Fitting an antibody to a replisome organizer

An arginine stands out on this patch of the replisome organizer, a positive charge in a loop rich in glutamates. Nearby strands and loops offer hydrophobic side chains, and the binder, an antibody Fv, spans both kinds of surface.

The target sequence is: MARKRMISPNFWTDEKVGECSVQERLLFMGLISNADDEGYGRANPKLLKSLIFPYDDLRASDLEKWLSHLGGLKMLVLYKYEEQTYYYLPNFLKHQTINKPTETDFPRLETERCSITTVVIQ

The starting design is: VH: QVQLQQSGPGLVKPSGTLSLTCAVSGASNILDLYWSWVRQSPGRGLEWIGGILGEVLTRYSPSLKSRVTMSVDQPKNQFSLHLTSVTAADTAVYYCARFTDKNSYWGQGTLVTVSS VL: DIQLTQSPSSLSVSVGDRVTITCRASQAINTYLAWYQQKPGKAPKLLLYAASKLQSGVPSRFSGSGSGTDFTLTISSLQPEDFATYYCQHNDLDKFFGGGTKVEIK

Predicted structure:
Amino acid sequence: MARKRMISPNFWTDEKVGECSVQERLLFMGLISNADDEGYGRANPKLLKSLIFPYDDLRASDLEKWLSHLGGLKMLVLYKYEEQTYYYLPNFLKHQTINKPTETDFPRLETERCSITTVVIQ
Amino acid sequence: QVQLQQSGPGLVKPSGTLSLTCAVSGASNILDLYWSWVRQSPGRGLEWIGGILGEVLTRYSPSLKSRVTMSVDQPKNQFSLHLTSVTAADTAVYYCARFTDKNSYWGQGTLVTVSS
Amino acid sequence: DIQLTQSPSSLSVSVGDRVTITCRASQAINTYLAWYQQKPGKAPKLLLYAASKLQSGVPSRFSGSGSGTDFTLTISSLQPEDFATYYCQHNDLDKFFGGGTKVEIK
């Protein structure tokens, strides 16, 4: 279940954010707002386009490229489990205050059978 | 079945660097798995040092963060711990480990003594 | 940063006693808590995961309960092989341990 999320004032001055395009910054904010209480979510480019950029004329390949760049900056972890791609926000919980958090329905990074792959999207 | 085999010197001089390596067998790709280091000194119990997931995520205990680094060497199926500026307080048995949602896997342990 | 506080730090008990060890987390951690048993000279052995789920091969006299911040390990009838040190662990990406509880047979 989606909740309202907080954005740290320090996000805007972080040097990694300075390496992001405006579109990548918006994507990252959308990932924060769509993440579950543990910072996990689905990283399907078509899904993310429909959730974050529903009114914009963008291709799924644009989102793939932006996700790959954010992963390279280590702002998120992209991984696969049973042929599905997910994201994890490693600094999510440092910036949120969540009362009675809901457990993730997604595979956690340390599950016995999770296959972690950095997705390179061109 | 994942198996962990540790190597590295058991004696380190004060102000030096503690360096340990953990060789992994029974895993198809070491970069896909989350690896930890844990230590245990007399009187302090178990202390998690940090964890590493491939080249994409590193987590360090706040108390050690300024002195610790970890790395993974995928061609050798090894991951490593480096702890700088050691003192006698760093004398402990060091373990490499893997913690999953349902299991734990431990190396054999290495006693590292910090002494002149 | 999650801190785990175990109590008591040590116990002297007799065979057959019911033993209760508590672990308190500084913040809510859902059920992401594991319990370990450690005997001298050996690596820790996982007893329970997800607060209450018994690991394969662990006797049913061991049980766990709790969610959020307060967790309990119970040994319903202590056996001679159960004297050891017990640790709780926050089983998330940061794998913080509690301070341990030494259980000695009186």

Numbering is sequential along each chain. H: and L: mark the antibody's heavy and light chains, and residues without a prefix belong to the target. Every structure and binding outcome here is a computed prediction, with no measurement behind it. Each variant is compared with the working design, the best so far.

We begin with Y to D at position L:32 and D to W at L:92. The tyrosine hydrogen-bonds to E38 and rests against E38, E103 and R108, while the aspartate forms a salt bridge with R108, near E110. Judged against the working design, this variant's predicted hold is far looser. No reliable pose emerges, though a carboxylate among glutamates is a plausible liability.

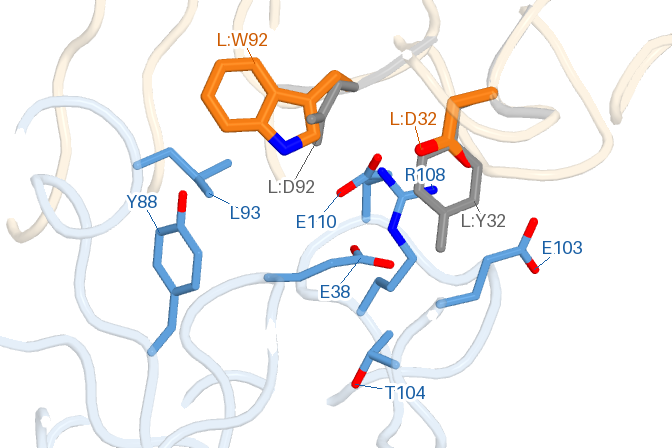
Y to D at L:32 and D to W at L:92, overlaid on the earlier pose near E38, E103 and R108, with old side chains gray, new ones orange and target residues blue. Here and below, any dashes link polar atoms that lie close in one sampled model; a bond that most other predictions lack is treated as absent in the text.

Next comes E to N at H:55, where the glutamate only grazes K74. For this variant, we'd expect stronger binding, and it becomes the working design. The asparagine hydrogen-bonds to K74 through backbone and meets V120, as does H:V56, although H:L53 leaves L109 and H:R59 leaves P90. A shorter, neutral residue may settle more easily beside that valine.

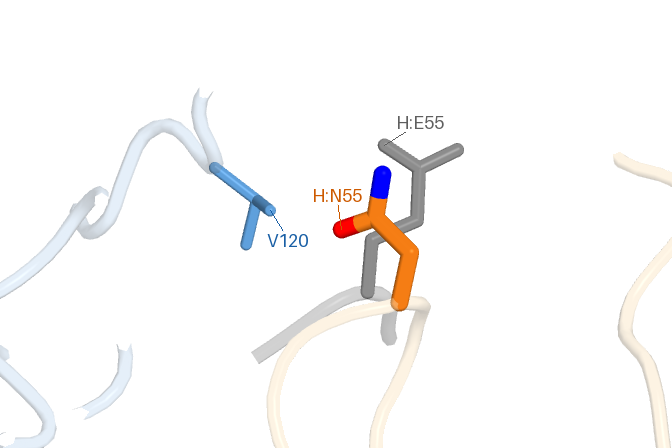
E to N at H:55, with V120.

D to Y at H:101 comes with N to S at L:91. The aspartate touches T111 and bonds to the backbones of E110 and E112, close to the latter's negative charge. The asparagine has a backbone hydrogen bond with R108. The prediction flags a possible large affinity loss. Without a dependable pose, neither swap can be singled out.

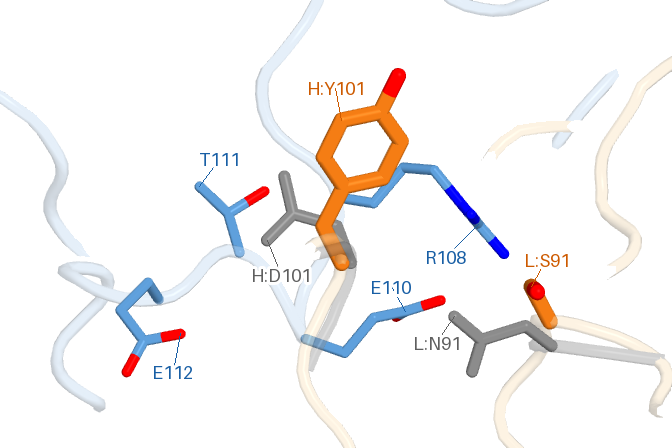
D to Y at H:101 and N to S at L:91, overlaid on the earlier pose near R108 and T111.

Y to H at H:105 replaces a hydrogen-bond partner of E112. The modelled hold is neither firmer nor looser, and the tyrosine stays. Histidine makes no lasting contact, suggesting that this bond is dispensable, perhaps because H:T100 and H:N103 also serve E112.

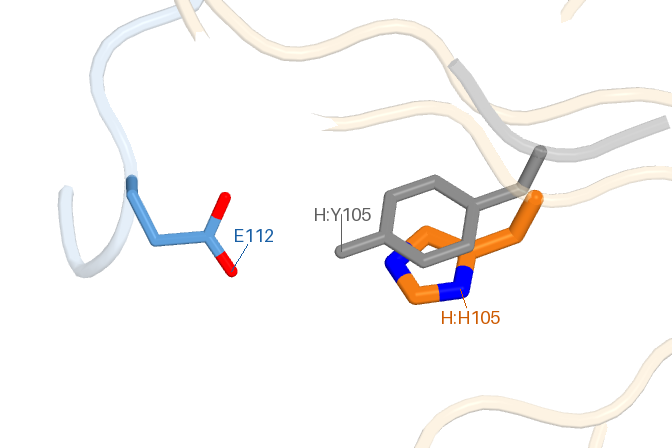
Y to H at H:105, with E112.

Another variant pairs D to S at H:101, against T111, with N to R at H:103, which hydrogen-bonds to E112. We'd expect much weaker binding. The complex cannot be placed with confidence, so offering arginine to an acidic loop is evidently not enough in this pairing.

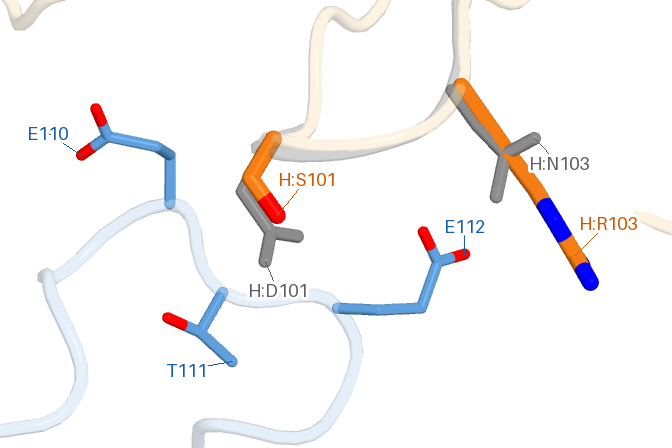
D to S at H:101 and N to R at H:103, overlaid on the earlier pose near E110, T111 and E112.

D to P at H:32 and L to N at L:93 alter an aspartate lying against S115 and a leucine nestled against Y88 and L109. The forecast is a possible steep drop in affinity. The pose is uncertain, but proline could strain its loop, and asparagine is a poor match for hydrophobic neighbors.

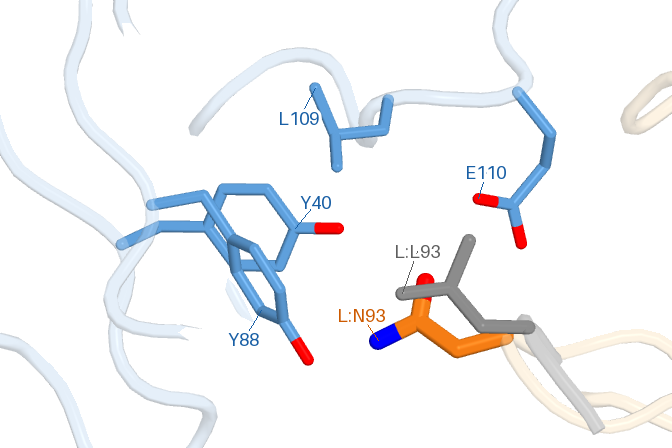
L to N at L:93, overlaid on the earlier pose near Y88 and L109.

V to I at H:56 is joined by K to Y at L:95. The valine sits against T118 and V120, and the lysine brushes E110. The predicted hold is far looser. No trustworthy pose shows whether added bulk or lost positive charge is responsible.

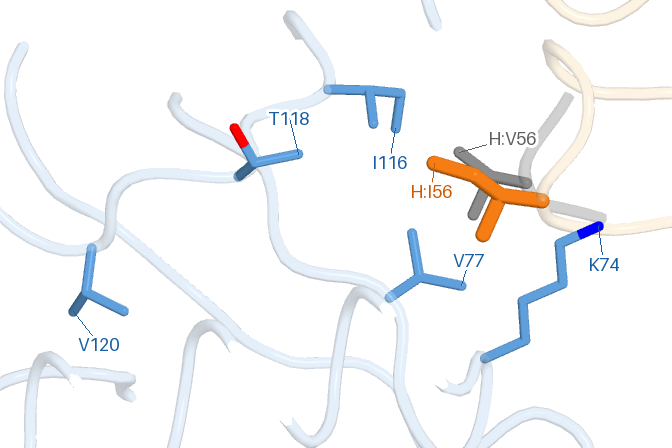
V to I at H:56, with V77, I116, T118 and V120.

With L to F at H:31 and N to T at H:103, the residues replaced are a light contact with I116 and a hydrogen-bond partner of E112. We'd expect weaker binding. Phenylalanine finds no steady partner, and threonine, perhaps too short, only skims E112. H:N55 and H:V56 also lose V120, and H:V56 loses T118.

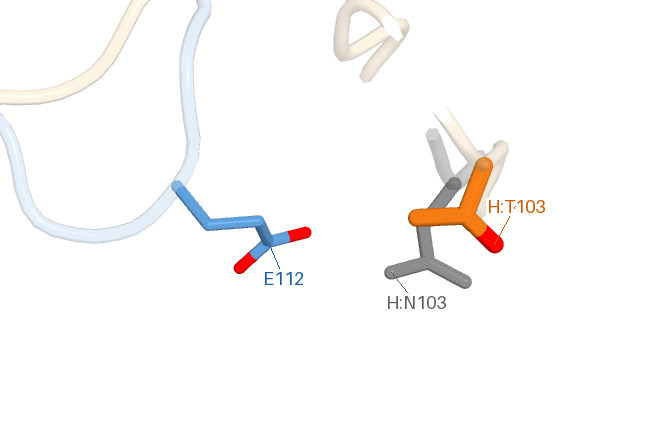
N to T at H:103, with E112.

Now take N to D at H:55, beside K74 and V120, and Y to E at L:32, among E38, E103 and R108. The prediction warns of a possible large affinity loss. There is no convincing pose, though both swaps add negative charge, and repulsion from E38 and E103 is a reasonable suspect.

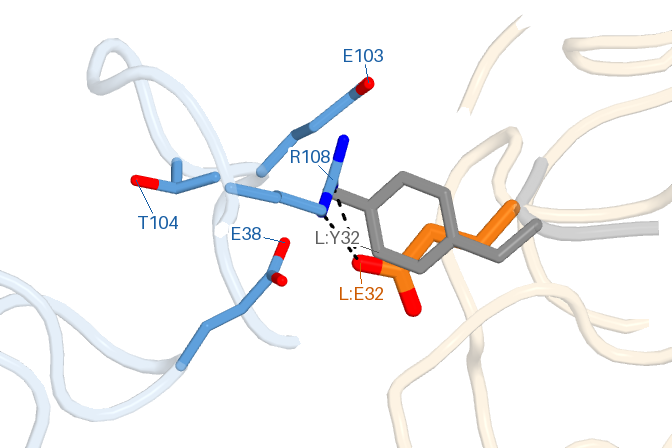
Y to E at L:32, with E38, E103 and R108.

N to H at L:91 and D to H at L:92 change residues that engage R108, through a backbone hydrogen bond and a salt bridge respectively. The computed hold is looser. The backbone bond survives, but L:H92 makes only glancing contacts. H:R59 regains P90 while the contacts with T118 and V120 disappear, so the bulkier rings may shift the whole antibody.

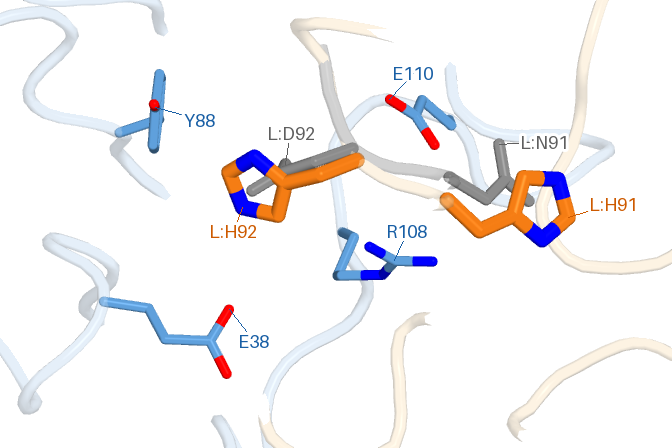
N to H at L:91 and D to H at L:92, with E38, Y88, R108 and E110.

L to M at H:53 and L to Y at L:93 exchange leucines, the first touching I116 and the second Y88 and L109. We'd expect far weaker binding. No credible pose results, and we can only guess that shape matters here as well as hydrophobicity.

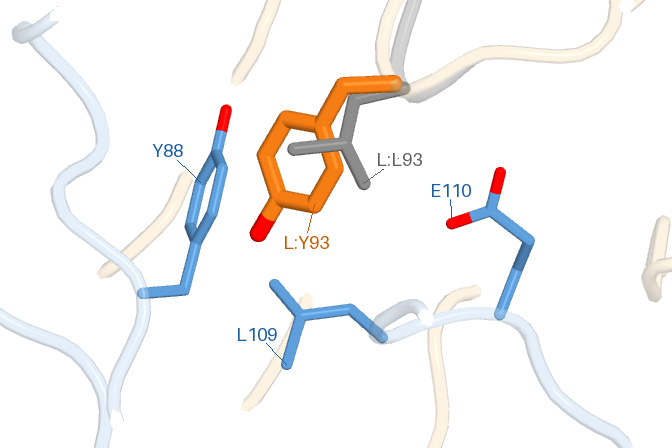
L to Y at L:93, overlaid on the earlier pose near Y88, L109 and E110.

Y to N at L:32 and L to F at L:93 revisit the tyrosine by E38 and R108 and the leucine by Y88 and L109. The model flags a possible major affinity loss. Phenylalanine keeps the leucine's partners and adds E110, whereas asparagine scarcely reaches E38 and R108. That makes the missing tyrosine the likelier cause, though contacts with S115 and V120 also go.

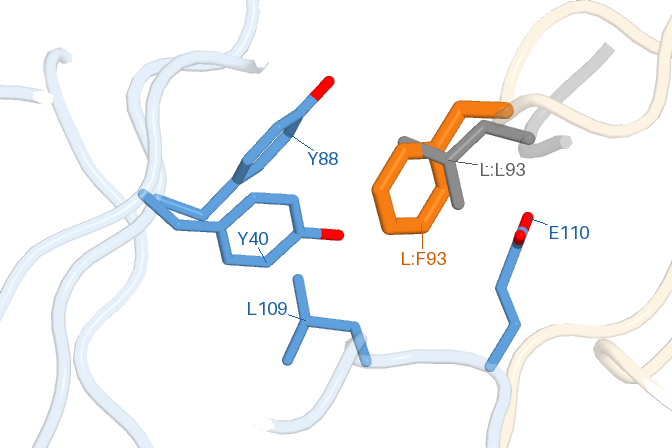
L to F at L:93, with Y88, L109 and E110.

L to S at H:33 and T to D at H:58 lie at the margins: the leucine grazes C114, and the threonine has no regular partner. The predicted hold is firmer, and both swaps enter the working design. Neither new residue touches the target steadily, so the benefit is presumably indirect. H:D32 gains a hydrogen bond to the I116 backbone, H:L53 returns to L109, and H:D101 gives up both its bond to E112 and the close approach of their like charges.

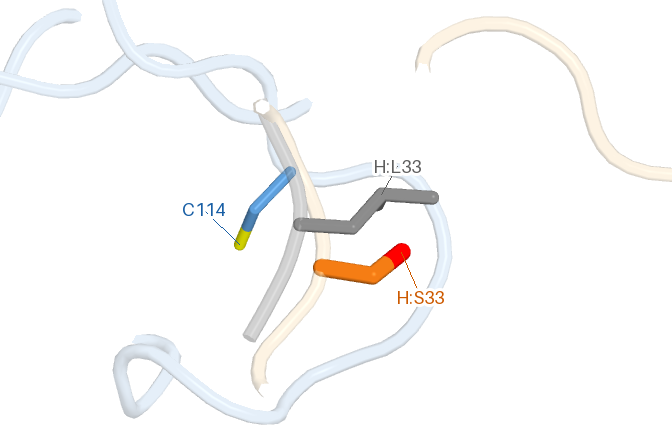
L to S at H:33, with C114.

N to I at H:55 accompanies K to Q at L:95. The asparagine rests on V120, and the lysine now forms a salt bridge with E110. We'd expect much weaker binding. Isoleucine merely brushes K74 and I121, and neutral glutamine has no stable partner. Either lost interaction could account for the result.

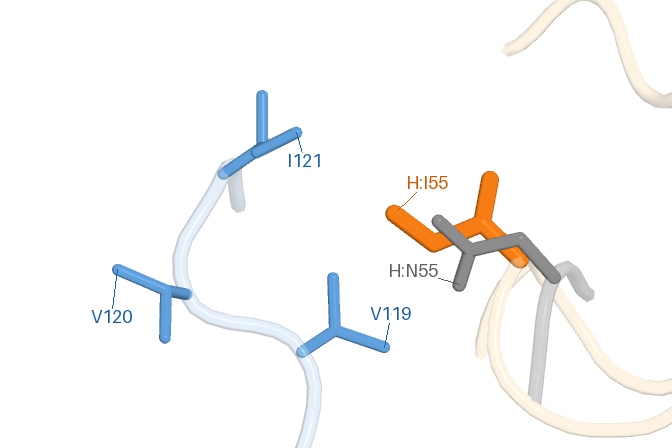
N to I at H:55, with V119, V120 and I121.

N to L at L:30 and D to S at L:92 replace an asparagine against E103 and the aspartate that bridges to R108 near E110. The prediction flags a possible affinity gain, and both swaps are carried forward. Leucine spreads across E38, P101 and E103, serine only skims R108 and E110, and H:R59 again bonds to the P90 backbone. Broader packing and less repulsion from E110 may together outweigh the salt bridge.

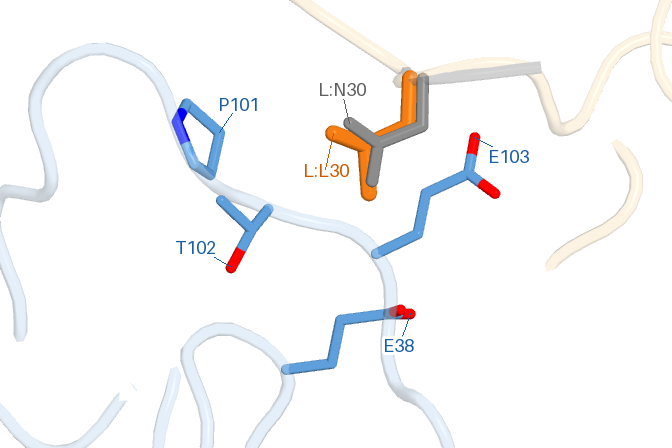
N to L at L:30, with E38, P101 and E103.

D to N at H:32 comes with D to T at H:101. The first aspartate touches S115 and bonds to the I116 backbone, and the second lies against T111. The modelled hold is far looser. Asparagine preserves its predecessor's contacts, while threonine makes only faint ones with R108, E110 and T111. Suspicion falls on H:101, though the swaps are not tested separately.

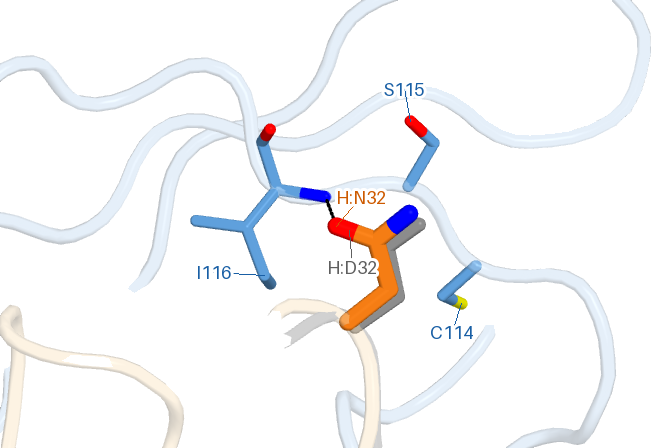
D to N at H:32, with C114, S115 and I116.

Y to L at L:32 changes only the tyrosine that bonds to E38 and lies against E38, E103 and R108. We'd expect far weaker binding. Leucine retains just R108, and the heavy chain slips off T118 and V120. Since no charge is added, the ring and its hydroxyl themselves seem to matter, consistent with the other swaps here.

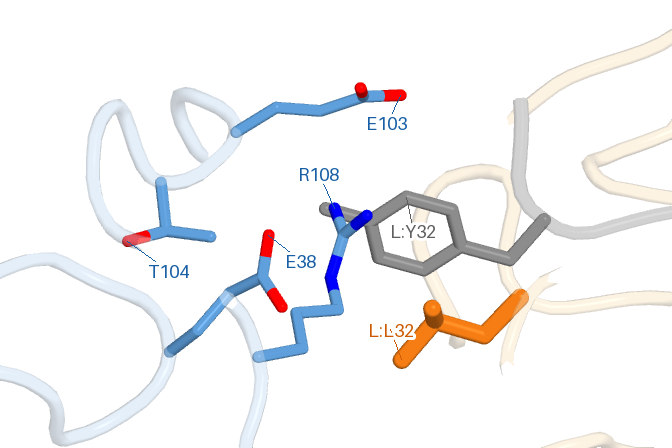
Y to L at L:32, with E38, E103 and R108.

The best design overall carries H:S33, H:N55, H:D58, L:L30 and L:S92. It has a confidently modelled interface and is predicted to bind far better than the start.

Its sequence is: VH: QVQLQQSGPGLVKPSGTLSLTCAVSGASNILDSYWSWVRQSPGRGLEWIGGILGNVLDRYSPSLKSRVTMSVDQPKNQFSLHLTSVTAADTAVYYCARFTDKNSYWGQGTLVTVSS VL: DIQLTQSPSSLSVSVGDRVTITCRASQAILTYLAWYQQKPGKAPKLLLYAASKLQSGVPSRFSGSGSGTDFTLTISSLQPEDFATYYCQHNSLDKFFGGGTKVEIK

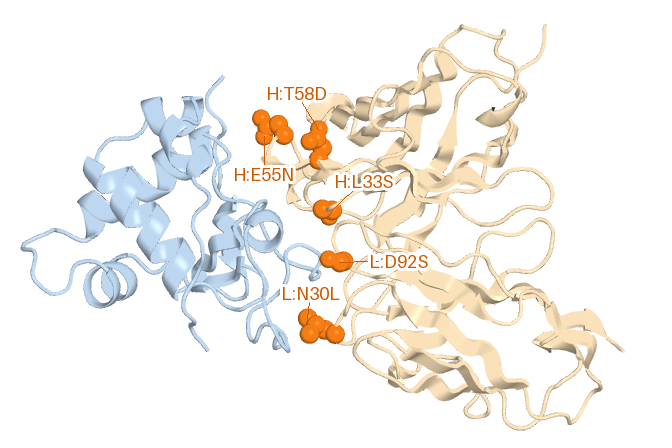
The final complex, with the target pale blue, the binder pale orange and side chains that differ from the start as orange spheres.

For this target, the predictions favor a tyrosine at L:32, covering R108 and E103 while hydrogen-bonding to E38. Around it they favor leucine at L:30 against P101 and a small, neutral serine at L:92, a pair supported only together. Leucine at L:93 suits Y88, and lysine at L:95 complements E110.

On the heavy chain, they favor asparagine over glutamate at H:55, with hydrophobic H:L53 and H:V56 covering L109, I116 and V120. H:D32 and H:R59 bond to the target's backbone, and polar H:T100 and H:N103 meet E112, where the bond from H:Y105 looks optional. H:S33 and H:D58 appear to help indirectly as a pair.

The clearest thing to avoid is trading L:Y32 for an acidic or smaller residue. Replacing H:D101, L:L93 or L:K95 also looks risky, although that evidence comes entirely from paired swaps.